A nanobody against ribosomal protein S17e

A phenylalanine on one of the target's helices lay in the middle of the site, ringed by nanobody side chains. The target was 30S ribosomal protein S17e from Chitinophagaceae, possibly just one domain of it. Every structure and every statement about binding here came from computational prediction, and none from measurement.

The target sequence: MAYFIVTVKENKAGAKRRRKLVVVSRGKPEAMVSIQDMCRGTGFIPDYKTVNEITPHRYFKVVGALLGRTVNQSAA

The starting nanobody: QVQLQESGGGLVQAGGSLRLSCAASGRTDSIDVLGWFRKAPGKEREFVAAIISDNGKTYYADSVKGRFAFSRDNAKNTVYLQMNSLKPEDTAVYYCVAIFFPSGGGLLYNGRVYWGQGTQVTVSS

Structure prediction before any mutation:
């Protein structure tokens, strides 16, 4: 398994928000598909030129930051 | 479904040690990452330490390297965090976290992360 990061941009008039997403997949082609699916219907568009392989250390650091913004996520 | 139960938190003087435990139960056979995150007042949640089941490697945040040691008891589905040389900056609620990696198809990441209830660690100066 390999770890990838991507920058996504909010798709609306005047929108300036950017966000990083991380994915785990077998390789970059599979990561590209996963990123597309993750963004579908969210109002964010991936910047595919920013898709890069990253270390597990960076993956965990980003996960912490992302999940901190969605606190109280519980199993259902 | 997975349940995570933390224990071992408490009050300790700077320079002291504590050992946190996290017992996982339920659907534990497919956990991809088991680890520790922490939340201090006024700060974002941050990664502390984790093990990846695939390769058995352990990863640490830079702020805790050399002071904290992660270990695992596979027979009991339990992970431990030995915390040495504690500093007031380590004061936080520590959460055990289980991560299930998405299969193909781009599942929303947040739906695959499970948190324990947390255990408070307070380091006095």
């Amino acid at each position: 398994m390999a770890y990838f990061i991507v920058t996504v941009k909010e798709n609306k008039a005047g929108a300036k928000r950017r966000r990083k997403l991380v994915v785990v997949s077998r390789g970059k082609p599979e990561a590209m598909v996963s990123i597309q699916d993750m963004c579908r219907g969210t109002g964010f568009i991936p910047d595919y030129k920013t898709v890069n392989e990253i270390t597990p250390h960076r993956y965990f650091k980003v996960v912490g930051a992302l999940l901190g913004r969605t606190v109280n996520q519980s199993a259902a | 479904q997975v349940q995570l139960q933390e224990s071992g938190g408490g009050l300790v003087q700077a320079g002291g040690s504590l050992r946190l435990s996290c017992a996982a139960s339920g659907r534990t056979d497919s956990i991809d990452v088991l680890g520790w995150f922490r939340k201090a007042p006024g700060k974002e949640r941050e990664f502390v330490a984790a093990i990846i089941s695939d390769n058995g490697k352990t990863y640490y945040a830079d702020s805790v390297k050399g002071r904290f040691a992660f270990s695992r008891d596979n027979a009991k589905n339990t992970v431990y965090l030995q915390m040495n040389s504690l500093k007031p900056e380590d004061t936080a609620v520590y959460y055990c976290v289980a991560i299930f990696f998405p299969s193909g198809g781009g599942l929303l990441y947040n739906g695959r992360v499970y948190w324990g209830q947390g255990t408070q660690v307070t380091v006095s100066s």

Numbering runs sequentially along each chain, with no antibody scheme. That phenylalanine was the target's Phe60, and the nanobody met it with Val33, Phe47, Ala50, Ile52 and Tyr59. The long CDR3 loop reached further along the helix and over neighbouring strands. Every mutation was made in the nanobody, and each variant was compared with its parent, the best design up to that point.

The first variant was p.Pro102Thr + p.Val113Phe, both in CDR3. Pro102 had no stable contact, while Val113 rested against the target's Leu67. The pair was predicted to boost binding and became the parent. Thr102 stayed free of steady contacts, Phe113 packed against the target's Val63, and the nanobody's Tyr59 left Phe60. A larger ring plausibly covered the greasy helix better, though neither mutation was tested alone.

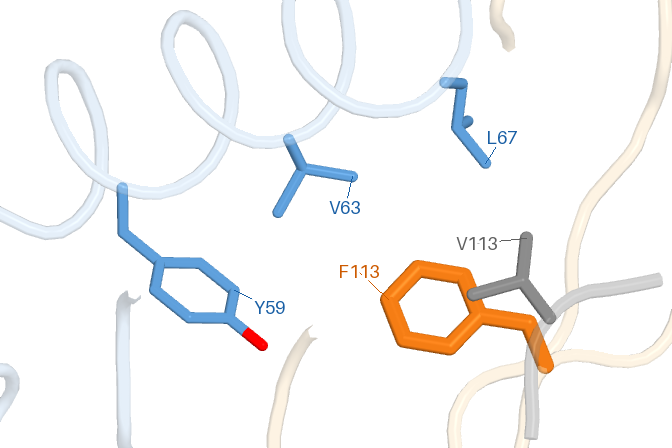
The p.Val113Phe mutation near target Tyr59, Val63 and Leu67, with the old side chain gray, the new one orange and target residues blue. Here and below, any dashes link polar atoms that lie close in one sampled model; some don't hold up in repeat predictions, and the text doesn't count them.

In p.Phe101Leu, the residue replaced was a CDR3 ring lying against the target's Tyr3, Val24 and Tyr59. This variant was less likely to bind, by the model, and was dropped. It had no reliable pose to inspect, but leucine may have been a poor substitute for a flat ring among tyrosines.

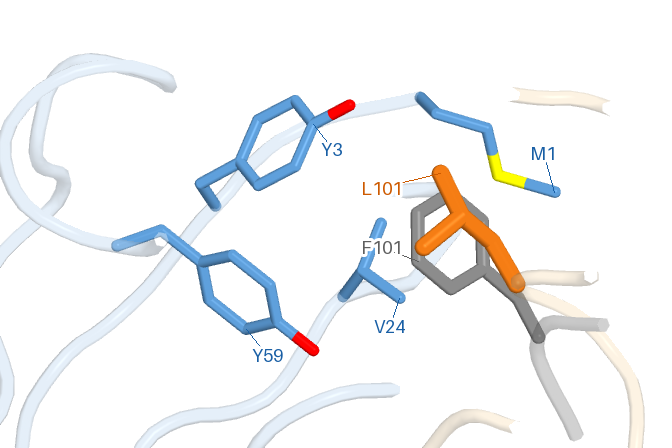
The p.Phe101Leu mutation with target Met1, Tyr3, Val24 and Tyr59.

Further along CDR3, p.Leu108Asn changed a side chain that touched the target's Leu66. The prediction hardly moved, and the parent stayed. Asn108 still met Leu66, and its backbone hydrogen-bonded to that of the target's Val22, a kind of bond that needs no particular side chain.

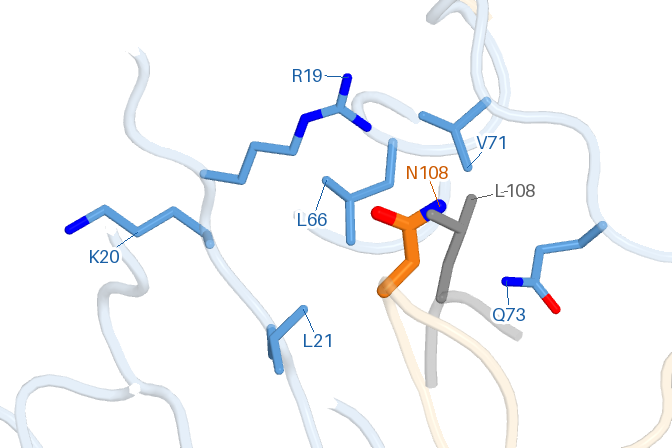
The p.Leu108Asn mutation with target residues including Arg19, Leu21, Leu66 and Val71.

Next came p.Gly104Arg, at a CDR3 glycine that only grazed the target's Ser34 and Asp37. It came out level with the parent and was not kept. Despite the nearby acid, the arginine found no lasting partner.

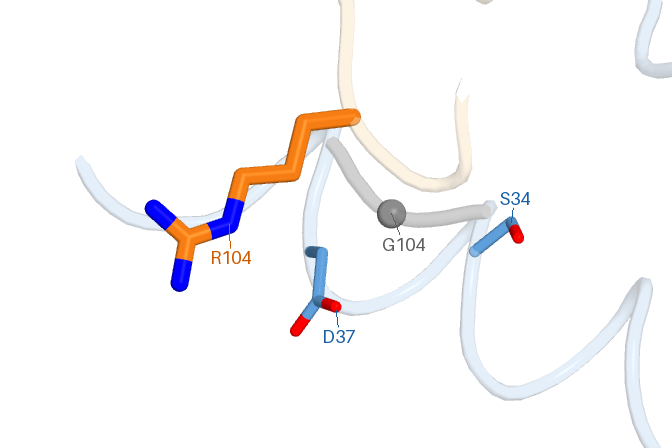
The p.Gly104Arg mutation with target Ser34 and Asp37.

In CDR1, p.Val33Pro replaced a valine packed against the target's Phe60. This was expected to hurt, so valine remained. The model could not place the complex with confidence. Proline restricts the backbone and lacks an amide hydrogen, which may have distorted this side of the pocket.

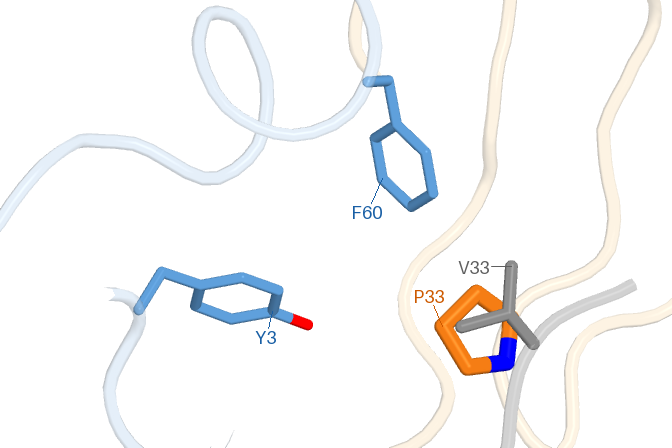
The p.Val33Pro mutation with target Tyr3 and Phe60.

The variant p.Val33Pro + p.Ala50Tyr altered CDR1 and CDR2 residues that both touched the target's Phe60. It came out far behind in the prediction and was discarded. Again the pose was uncertain. Since the drop exceeded that with proline alone, tyrosine probably added harm, perhaps by taking space that Phe60 needed.

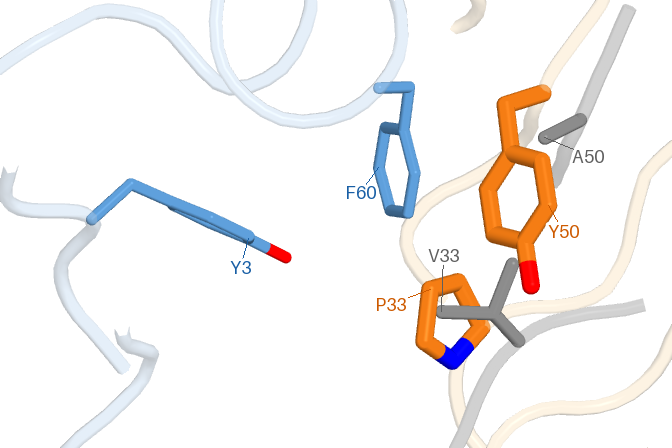
The p.Val33Pro + p.Ala50Tyr mutations with target Tyr3 and Phe60.

With p.Phe101Ile, the ring against the target's Tyr3, Val24 and Tyr59 gave way to a branched side chain. The change was predicted to diminish binding and was set aside. No dependable pose emerged, and as with leucine, hydrophobicity alone seemed insufficient.

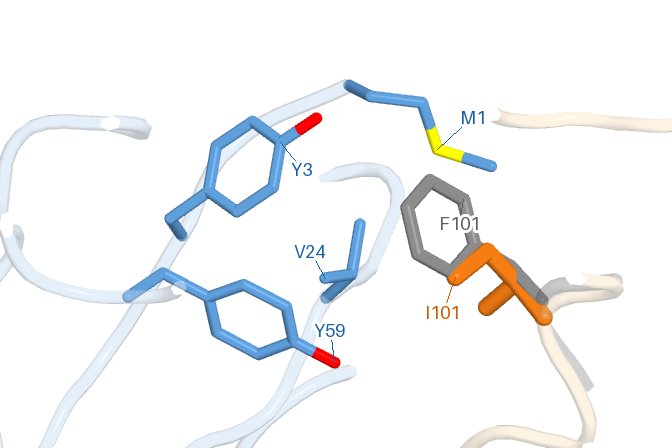
The p.Phe101Ile mutation with target Met1, Tyr3, Val24 and Tyr59.

The same ring, with the same neighbours, was exchanged in p.Phe101Val. By the model, this variant was much less likely to bind, and phenylalanine stayed. Its pose was also unresolved. The smallest replacement had fared worst, suggesting that this hollow needed filling.

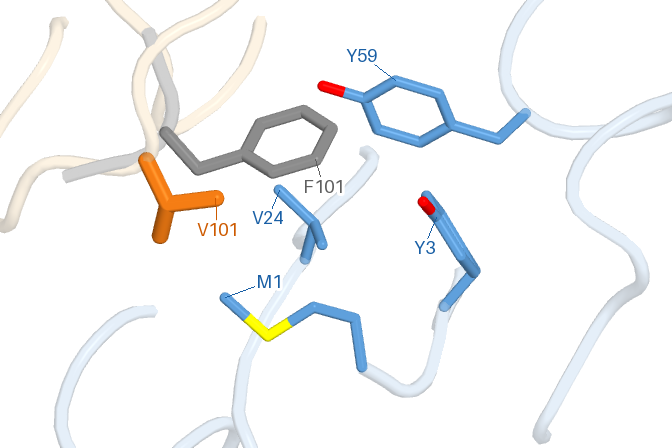
The p.Phe101Val mutation with target Met1, Tyr3, Val24 and Tyr59.

Then came p.Ile52Met + p.Asn110Thr. Ile52, in CDR2, lay on the target's Pro56 and Phe60. Asn110, in CDR3, touched the target's Val23 and Val24 and hydrogen-bonded to the Val24 backbone. The pair came out behind and was not carried forward. Met52 kept both partners and reached Tyr3. Thr110 met Val23 and Met38 and made backbone hydrogen bonds with the target's Val22 and Tyr59, but the Val24 bond was gone. That loss may have mattered, although either mutation could have been responsible.

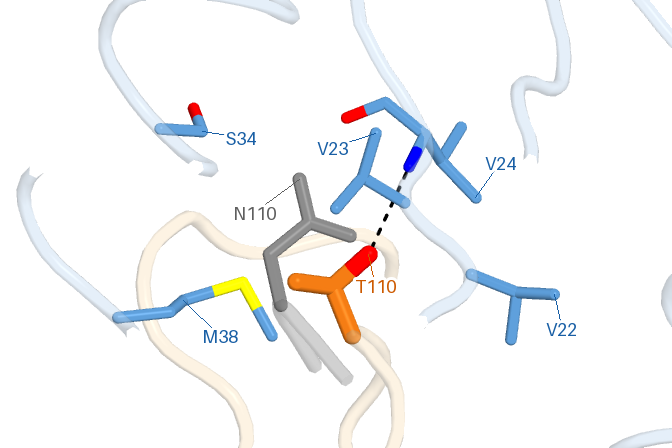
The p.Asn110Thr mutation with target Val22, Val23, Val24, Ser34 and Met38.

The variant p.Phe113Asn replaced the ring resting on the target's Val63. The model expected this to hurt, and the parent stood. Asn113 merely brushed Leu67, and the nanobody's Tyr109 lost Leu66, though its Tyr59 regained Phe60. A small polar group apparently covered this hydrophobic patch poorly.

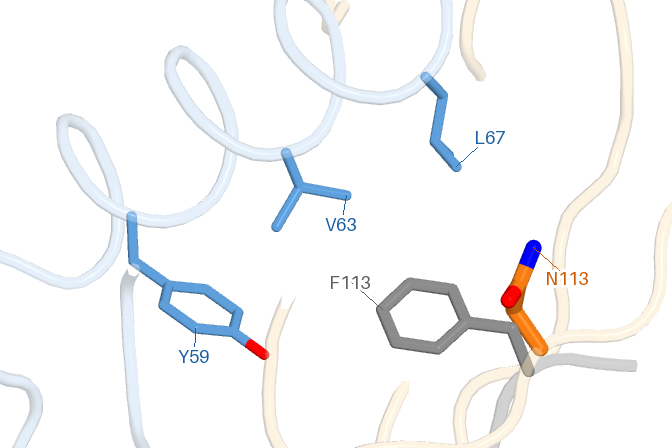
The p.Phe113Asn mutation with target Tyr59, Val63 and Leu67.

In p.Gly104Arg + p.Phe113Gly, one old residue had skimmed the target's Ser34 and Asp37, and the other had packed on Val63. Predicted binding diminished, and neither mutation was kept. Arg104 had no steady partner, Gly113 scarcely reached Leu67, and the nanobody's Ile52 lost Pro56. Because p.Gly104Arg alone had been neutral, the missing ring was the likelier cause.

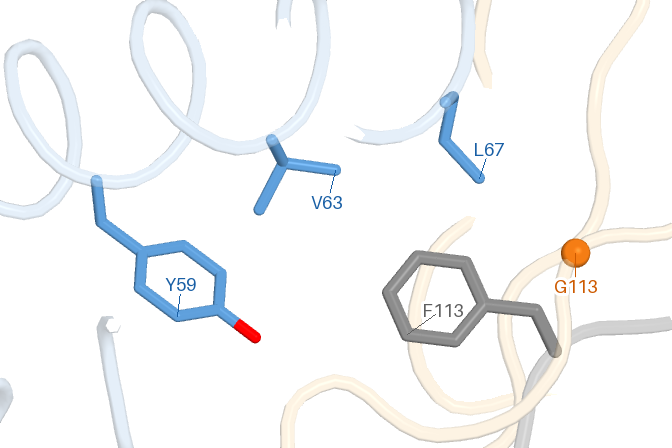
The p.Phe113Gly mutation with target Tyr59, Val63 and Leu67.

At p.Ser103Lys, the original CDR3 serine made only glancing contact with the target's Ser34. Predicted binding was essentially unchanged, as was the parent. Lys103 formed a backbone hydrogen bond with Ser34, but its charge found no evident use.

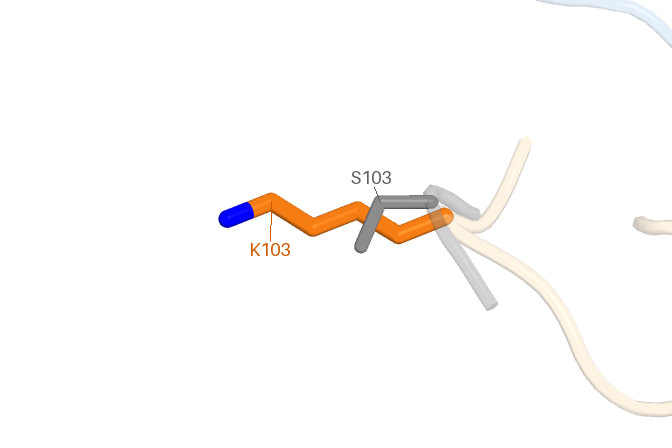
The p.Ser103Lys mutation, with no target residue close enough to be drawn.

Nearby, p.Gly105Arg replaced a glycine that lightly touched the target's Asp37 and Met38. This variant was more likely to bind, by the model, and became the parent. Arg105 packed against the target's Arg40. Arginines can stack despite their like charges, and the neighbouring Asp37 may have eased the repulsion.

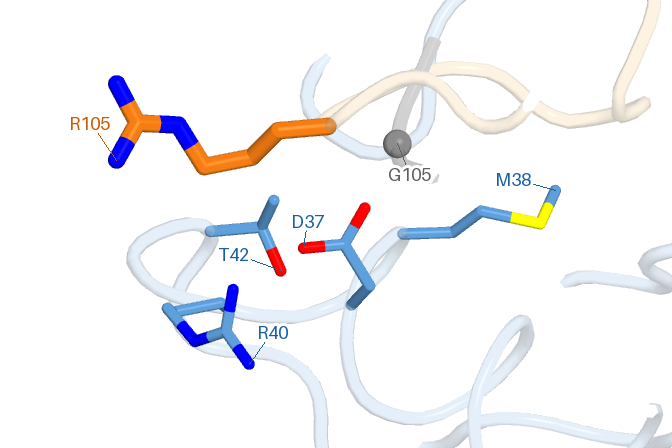
The p.Gly105Arg mutation with target Asp37, Met38, Arg40 and Thr42, the old binder laid onto the new pose.

At the base of CDR3, p.Ile99Arg changed a residue just within reach of the target's Phe60. It was predicted to diminish binding sharply and was rejected. There was no trustworthy pose, but a long charged side chain was probably hard to bury beside that ring.

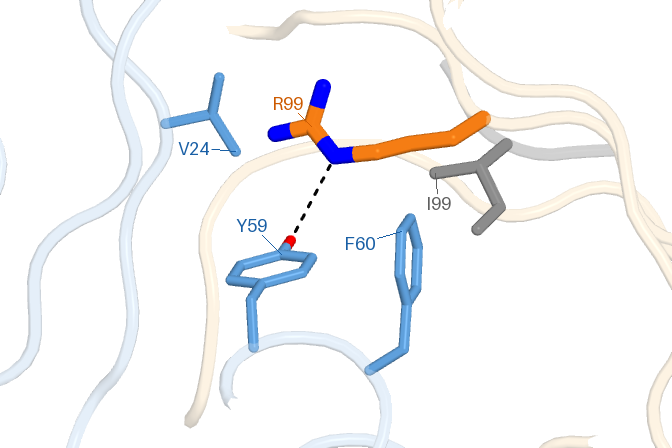
The p.Ile99Arg mutation with target Val24, Tyr59 and Phe60.

The variant p.Val33Ile + p.Asp54Gly altered the valine on the target's Phe60 and a CDR2 aspartate that grazed its Met1. It fell behind in the prediction and was left aside. Ile33 still touched Phe60, while Gly54 held no stable contact. Elsewhere, the nanobody's Ile52 lost Pro56, Phe101 lost Tyr59, and Asn110 lost Met38. Crowding by isoleucine or a looser CDR2 could each have accounted for this.

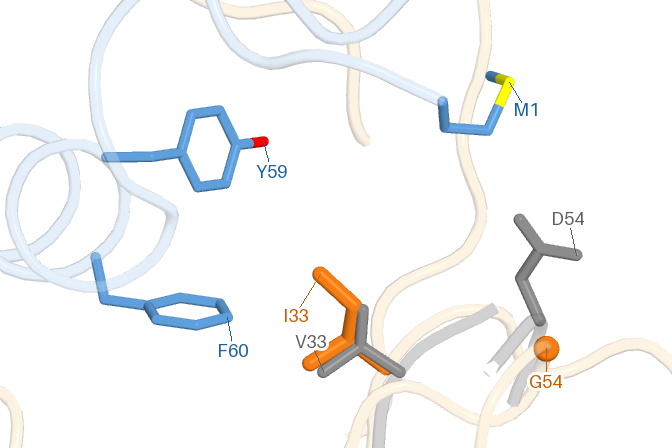
The p.Val33Ile + p.Asp54Gly mutations with target Met1, Tyr59 and Phe60.

In p.Leu107Arg, the old CDR3 leucine sat loosely near the target's Leu21, Met38 and Val71. This variant came out far ahead in the prediction and became the parent. Arg107 touched those residues only faintly, along with Arg69 and Thr70, so its own contacts did not explain the gain. However, the nanobody's Leu108 traded Leu21 for Arg19, and its Tyr109 gained a hydrogen bond to the target's Gly68 backbone. The loop may have settled into a better fit.

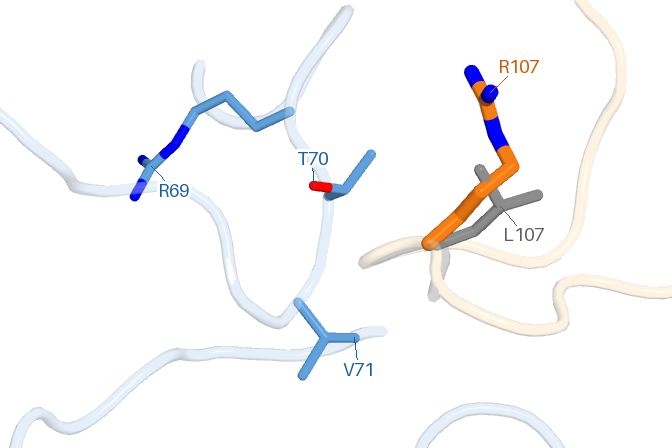
The p.Leu107Arg mutation with target Arg69, Thr70 and Val71.

Then p.Asn110Val replaced the asparagine that now lay against the target's Val23 and Met38, hydrogen-bonded to the Val24 backbone. It was expected to hurt badly and was not retained. The pose shifted, and Val110 packed on Val22. The nanobody's Tyr59 regained Phe60, but Asp54 left Met1, and Gly106 lost its backbone bonds to Met38 and Val71. Valine's side chain cannot hydrogen-bond, so the loop had probably lost an anchor.

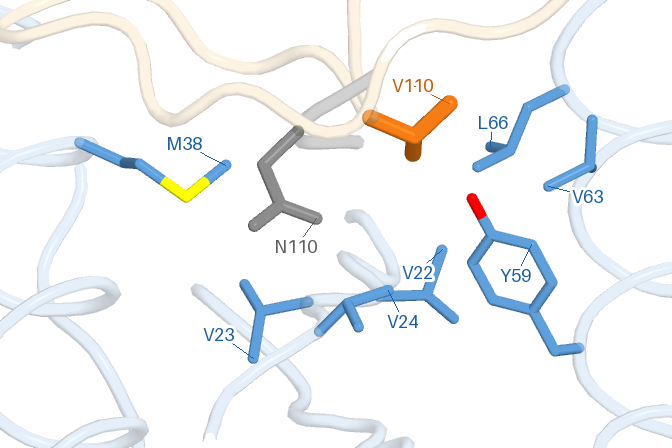
The p.Asn110Val mutation with target residues including Val22, Val23, Val24 and Met38.

The variant p.Asn110Glu changed that same asparagine, with its Val23 and Met38 contacts and its Val24 bond. The model made it far less likely to bind, and asparagine stayed. In a shifted pose, Glu110 had no steady contact. The nanobody's Ile52 left Pro56 and Phe60, and Asp54 lost its bond to Met1. Its Gly106 and Arg107 formed new backbone bonds to Asp37 and Met38, and its Tyr59 returned to Phe60. Longer, charged and unable to donate a hydrogen bond, glutamate presumably could not stand in for the amide.

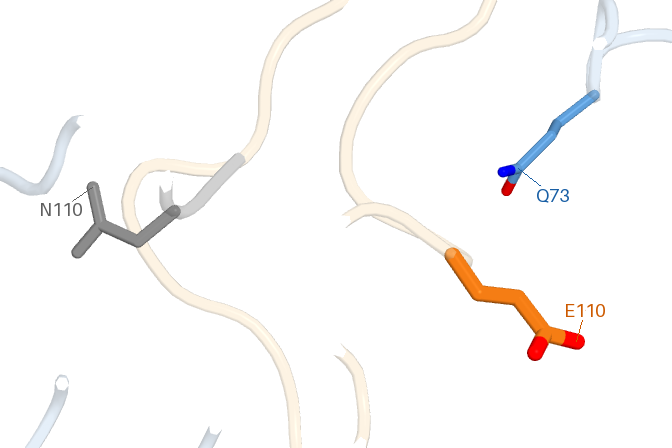
The p.Asn110Glu mutation with target Gln73, the old binder laid onto the new pose.

The best design overall carried p.Pro102Thr + p.Gly105Arg + p.Leu107Arg + p.Val113Phe. It came out far ahead of the start in the prediction, with a confidently modelled interface in which Arg105 made a salt bridge to the target's Asp37.

Its sequence: QVQLQESGGGLVQAGGSLRLSCAASGRTDSIDVLGWFRKAPGKEREFVAAIISDNGKTYYADSVKGRFAFSRDNAKNTVYLQMNSLKPEDTAVYYCVAIFFTSGRGRLYNGRFYWGQGTQVTVSS

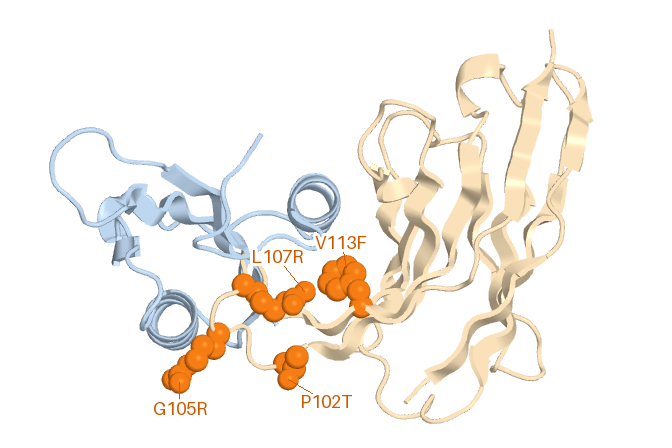
The whole final complex, with the target pale blue, the binder pale orange and side chains that differ from the start as orange spheres.

The predictions favored a snug hydrophobic pocket for the target's Phe60, lined by the nanobody's Val33, Phe47, Ala50 and Ile52. They favored an aromatic ring at nanobody position 101, against the target's Tyr3, Val24 and Tyr59, and another at 113, over Val63 and Leu67. At 110 they preferred asparagine, whose amide bonded to the target's Val24 backbone. Arginine was favored at 105, beside Asp37, and at 107, but brought nothing at 104, and neither did lysine at 103.

By the same predictions, the things to avoid were proline at 33, arginine at 99 and probably bulk at 50, all near the target's Phe60, along with smaller side chains at 101 or 113 and the loss of the amide at 110.